# Designing a minibinder for a Bacteroidales deaminase-reductase domain protein

The target is a bacterial bifunctional deaminase-reductase C-terminal domain-containing protein from Bacteroidales.

Target sequence: MKIQVIAILSADGYLLPADTLQGRRLSPHKYSPDAFRERTDLPLYRDSPLISLLAERRDSSDTTYTVDASSETSDFIRGLLLYDLVDEWVVYELKEEQKSGIAFSGLFCPDGWDIHGEHLLSPDTVCRIYRRKGL

Starting binder: QKDLRARVEDILRRLPELRRETNDKKLQELIDAIERKLKSMDWDDEEENDPDFQIFQSDYKQLAELVAEAKAAEAAQ

Every structure and binding effect here is a computational prediction, not a measurement.

## Design 1: Asp59Asn

Problem: Asp59, on the binder's third helix, touches target Ile51 and Tyr83 and hydrogen-bonds to the tyrosine. What does Asp59Asn do?

Solution: It is predicted to be beneficial and becomes the incumbent, the best design so far. Asparagine keeps the same contacts, and a neutral group is probably easier to bury beside these nonpolar side chains.

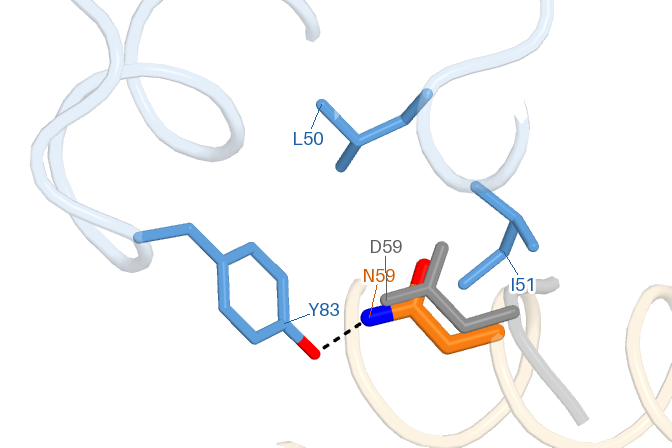
Asp59Asn near target Leu50, Ile51 and Tyr83, with the old side chain gray, the new one orange and target residues blue. In every panel, a dashed line is a polar contact in that particular model; a bond that most other predictions lack is treated as absent in the text.

## Design 2: Arg36Gln/Phe56Ile/Asn59Asp

Problem: Binder Arg36, on helix two, lies near the like-charged target Arg58. On helix three, Phe56 rests on target Leu82, and Asn59 bonds to target Tyr83. How does Arg36Gln/Phe56Ile/Asn59Asp fare?

Solution: The predicted effect is negative, and no reliable binding mode emerges. Undoing the first substitution probably contributes, though the other two may matter as well.

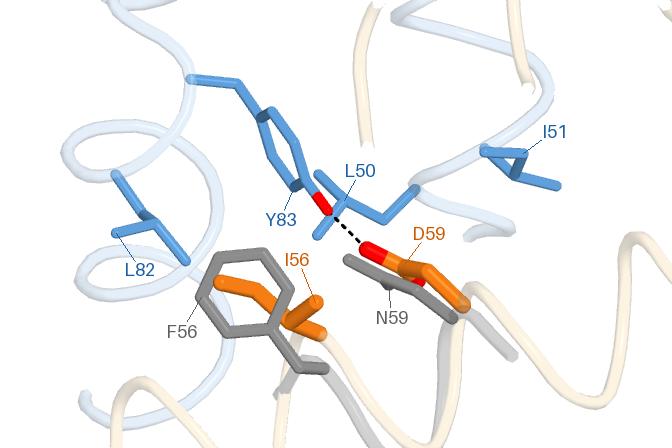
Asn59Asp and Phe56Ile beside target Leu50, Ile51, Leu82 and Tyr83.

## Design 3: Leu30Phe/Gln62Phe

Problem: Leu30, on the binder's second helix, sits against target Leu54 and Ala55, while Gln62, on the third, hydrogen-bonds to target Ile51's backbone. What follows from Leu30Phe/Gln62Phe?

Solution: Computed binding drops sharply, leaving the binder's placement uncertain. Either ring could crowd the interface, and phenylalanine cannot replace glutamine's hydrogen bond.

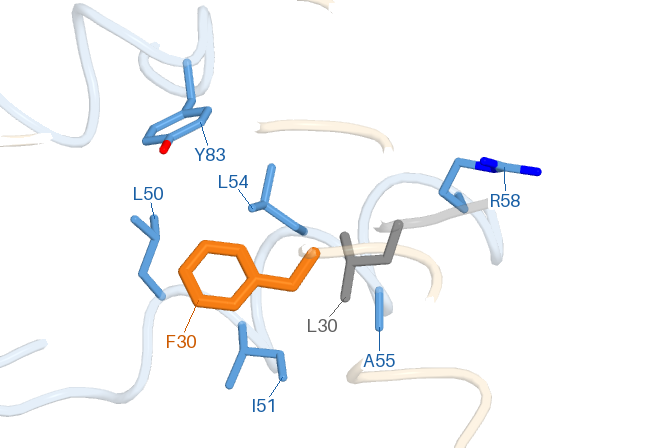
Leu30Phe among target residues including Ile51, Leu54 and Ala55.

## Design 4: Gln62Glu

Problem: Binder Gln62 touches target Ile51 and bonds to its backbone. What about Gln62Glu?

Solution: It is predicted to be neutral, so the incumbent stays. Glutamate also touches target Pro49 and keeps the backbone bond, probably because both side chains offer an oxygen at the same reach.

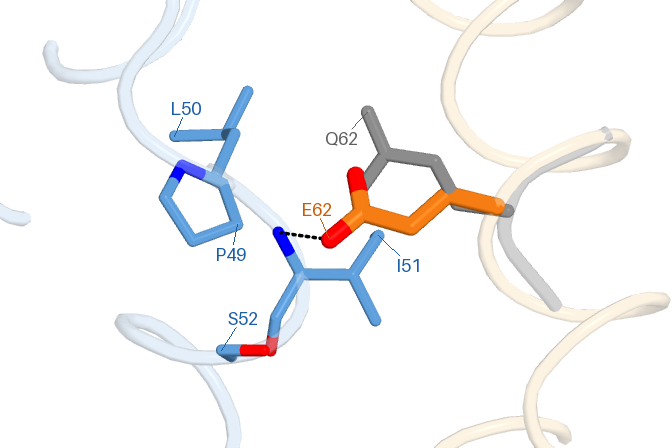
Gln62Glu beside target Pro49, Leu50, Ile51 and Ser52.

## Design 5: Glu29Asp

Problem: Binder Glu29, on helix two, only grazes target Arg58. Does Glu29Asp matter?

Solution: The substitution is predicted to be tolerated, but is not kept. The shorter acid makes the same marginal contact, so little seems to depend on its length.

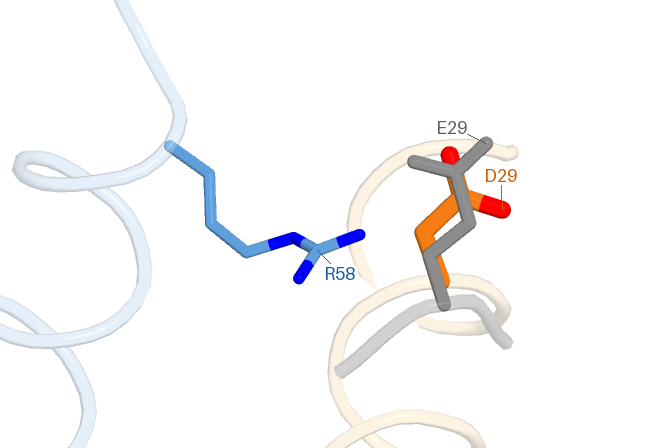
Glu29Asp near target Arg58.

## Design 6: Lys37Phe

Problem: Binder Lys37, on helix two, lies across target Leu82 and Tyr83 and hydrogen-bonds to the leucine's backbone. How does Lys37Phe compare?

Solution: It is predicted to be highly damaging, and the complex cannot be modelled reliably. Lysine pairs a flexible hydrocarbon stem with a charged tip, a combination that a rigid ring probably cannot imitate here.

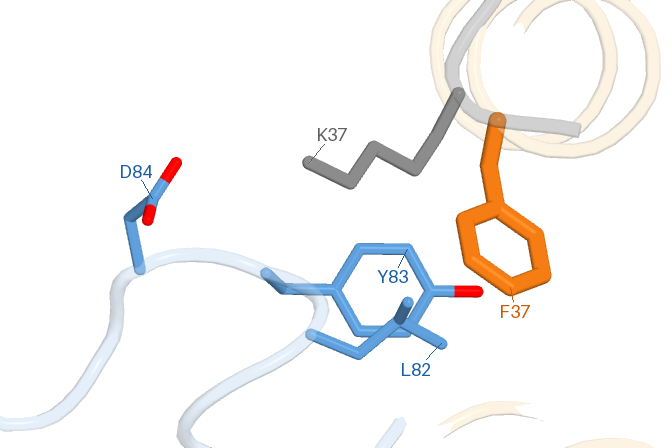
Lys37Phe laid onto the earlier design's pose, near target Leu82, Tyr83 and Asp84.

## Design 7: Lys37Gly/Leu63Phe

Problem: Binder Lys37 contacts target Leu82 and Tyr83, and Leu63, on helix three, meets target Ile51. What does Lys37Gly/Leu63Phe bring?

Solution: A large predicted loss, with no trustworthy pose. Glycine removes the side chain and tends to weaken helices, while phenylalanine adds bulk. Either could be responsible.

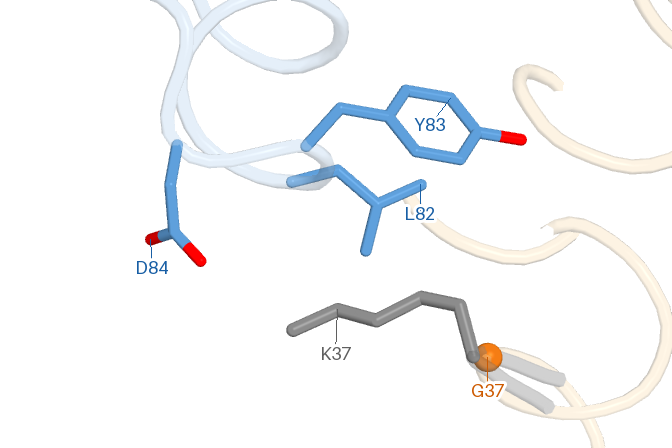
Lys37Gly laid onto the earlier design's pose, near target Leu82, Tyr83 and Asp84.

## Design 8: Asn59Ser

Problem: Binder Asn59 presses against target Ile51 and Tyr83, hydrogen-bonding to the latter. What happens with Asn59Ser?

Solution: Computed binding goes up substantially, making this the incumbent. Serine keeps the hydrogen bond and the Ile51 contact but no longer presses on the tyrosine, which binder Phe56 now reaches. The smaller side chain may let the surfaces settle closer.

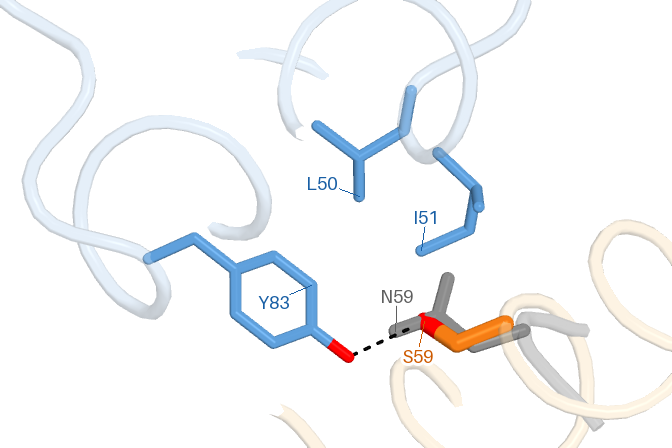
Asn59Ser beside target Leu50, Ile51 and Tyr83.

## Design 9: Ser59His

Problem: Binder Ser59 touches target Ile51 and bonds to target Tyr83. Where does Ser59His lead?

Solution: It is predicted to be strongly deleterious, and the binding mode becomes uncertain. Histidine can form hydrogen bonds, but its ring is probably too large for this space.

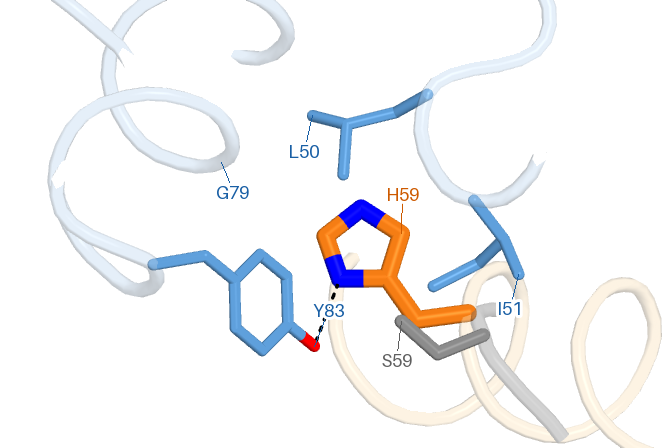
Ser59His with target Leu50, Ile51, Gly79 and Tyr83.

## Design 10: Phe56Leu

Problem: Binder Phe56 covers target Leu82 and Tyr83. What is the effect of Phe56Leu?

Solution: The result is a predicted loss. Leucine reaches both residues, but binder Ile34 loses touch with target Leu54. The broader aromatic ring may fill this nonpolar patch better.

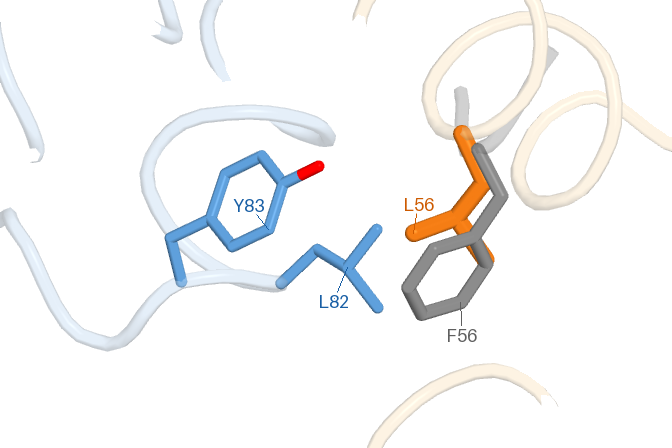
Phe56Leu against target Leu82 and Tyr83.

## Design 11: Arg19Lys/Glu29Asp/Leu38Lys

Problem: Binder Arg19 (helix one) and Leu38 (helix two) make no lasting target contact, and Glu29 skims target Arg58. How does Arg19Lys/Glu29Asp/Leu38Lys perform?

Solution: The predicted effect is strongly negative. Lys38 and Ser59 now lean on target Tyr83, while binder Lys37 and Phe56 both leave target Leu82. Since Glu29Asp was neutral earlier, suspicion falls on the new charge at 38, although it is not tested alone.

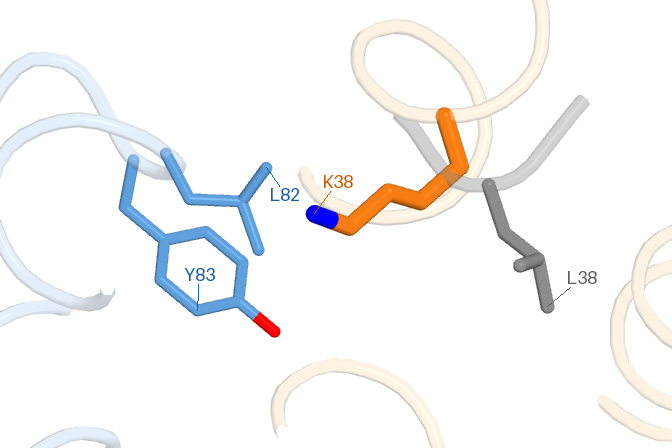
Leu38Lys near target Leu82 and Tyr83.

## Design 12: Glu29Asp/Ile34Val/Gln62Glu

Problem: Binder Glu29 brushes target Arg58, Ile34 on helix two touches target Leu54, and Gln62 bonds to the backbone of target Leu50 and Ile51. What does Glu29Asp/Ile34Val/Gln62Glu do?

Solution: The trio is predicted to be advantageous and becomes the incumbent. Val34 meets target Tyr83 instead, and Glu62 keeps both bonds while adding target Pro49. The other two substitutions were neutral singly, which hints at valine, but they were tested before Ser59 arrived and the three may act together.

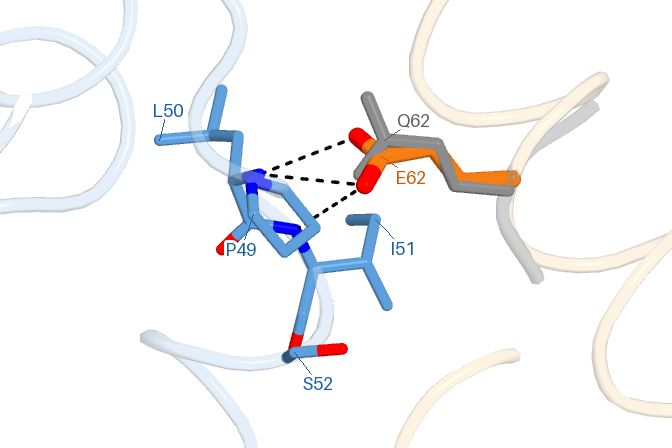
Gln62Glu next to target Pro49, Leu50, Ile51 and Ser52.

## Design 13: Ala33Ile/Asp52Tyr

Problem: Binder Ala33, on helix two, and Asp52, in the loop before helix three, just reach target Arg58 and Leu82, respectively. What comes of Ala33Ile/Asp52Tyr?

Solution: Computed binding is essentially unchanged, and the incumbent stands. Ile33 contacts target Leu54 and Arg58, binder Asp29 forms a salt bridge with that arginine, and Tyr52 grazes target Arg78. However, binder Met41 leaves target Leu82 and Phe56 leaves target Tyr83, so gains and losses may cancel.

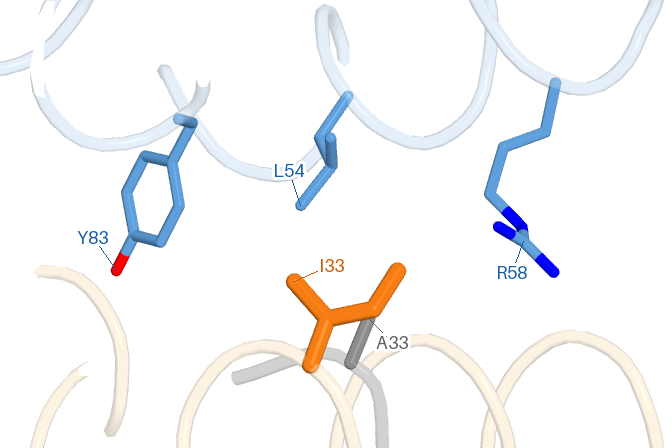
Ala33Ile near target Leu54, Arg58 and Tyr83.

## Design 14: Asp10Glu/Asp50Pro

Problem: Neither Asp10, on the binder's first helix, nor Asp50, in its loop, steadily touches the target. Does Asp10Glu/Asp50Pro make a difference?

Solution: It brings a predicted gain and takes over as incumbent. Glu10 remains out of contact and Pro50 only skims target Arg78, but binder Asn49 now bonds to target Gly106's backbone, Pro51 meets target Gly79, and Leu30 reaches target Ile51. Binder Lys37 lets go of target Leu82, and Ile55 of target Arg78. Proline may stiffen the loop in a useful shape, though neither substitution is isolated.

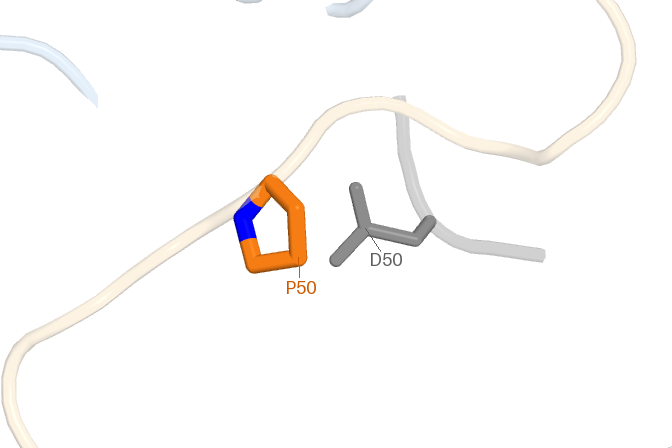
Asp50Pro, with the old binder laid onto the new pose and no target residue close enough to draw.

## Design 15: Leu30Met

Problem: Binder Leu30 nestles against target Ile51, Leu54 and Ala55. How does Leu30Met fare?

Solution: Computed binding goes down. Methionine keeps those contacts and adds target Arg58, while binder Lys26 pairs with target Asp59 and Lys37 returns to target Leu82. Yet the binder's loop loses its hold on target Arg78, Gly79 and Gly106, suggesting that the longer side chain shifts the whole binder.

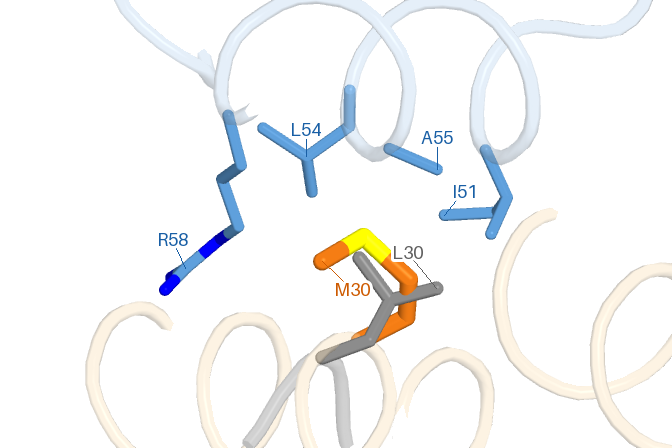
Leu30Met against target Ile51, Leu54, Ala55 and Arg58.

## Design 16: Arg36Tyr/Leu38Tyr/Glu62Arg

Problem: Binder Arg36 sits near target Arg58, Leu38 grazes target Leu82, and Glu62 bonds to the backbone of target Leu50, Ile51 and Ser52. What about Arg36Tyr/Leu38Tyr/Glu62Arg?

Solution: This is predicted to be severely damaging. Tyr36 makes no lasting contact, and Tyr38 engages target Leu82 and Tyr83 as binder Val34 and Lys37 lose that tyrosine. Arg62 still touches target Ile51 but forms none of the backbone bonds. Both disruptions plausibly contribute.

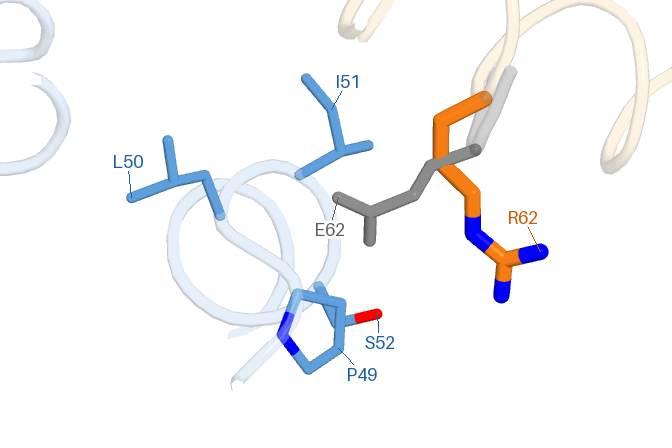
Glu62Arg beside target Pro49, Leu50, Ile51 and Ser52.

## Design 17: Glu62His

Problem: Binder Glu62 touches target Pro49 and Ile51 and bonds to the backbone where a target helix begins. What does Glu62His do?

Solution: It is predicted to be deleterious. Histidine retains only the Ile51 contact, and binder Asn49 loses target Gly106. A helix's first turn exposes backbone NH groups, which glutamate or glutamine probably caps better than a ring does.

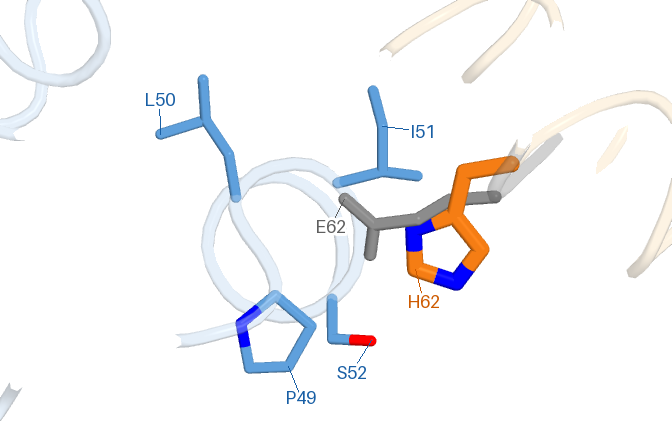
Glu62His near target Pro49, Leu50, Ile51 and Ser52.

## What this target wants

The best overall is design 14, carrying Asp10Glu/Glu29Asp/Ile34Val/Asp50Pro/Asp59Ser/Gln62Glu. Its interface is confidently modelled, and its predicted binding is far better than the starting binder's.

Final binder: QKDLRARVEEILRRLPELRRETNDKKLQDLIDAVERKLKSMDWDDEEENPPDFQIFQSSYKELAELVAEAKAAEAAQ

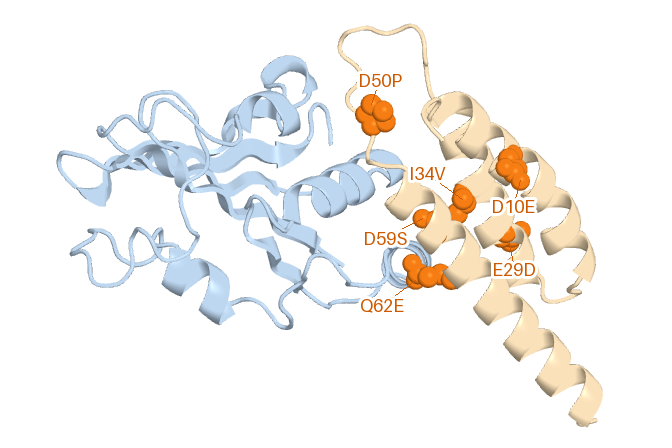
The final complex, with the target pale blue, the binder pale orange and side chains that differ from the start as orange spheres.

The predictions favor close nonpolar packing around target Ile51, Leu54, Leu82 and Tyr83. Binder Leu30, Val34, Met41, Phe56 and Leu63 supply it, with leucine preferred to methionine at 30 and phenylalanine to leucine at 56.

Three polar binder positions complete the core. Position 59 favors a small, neutral hydrogen-bond partner for target Tyr83, with serine the best tried. Position 62 suits glutamate or glutamine, which bond to the target backbone around Ile51. Position 37 favors lysine, which ends up lying on target Tyr83 and pairing with target Asp84. At the edge, the binder's Pro50-containing loop meets target Asp75, Arg78, Gly79 and Gly106.

The predictions argue against rings at binder positions 37, 59 and 62, against aspartate at 59 and, less certainly, against lysine or tyrosine at 38. Extra contacts alone are a poor guide, since they often come at the expense of others.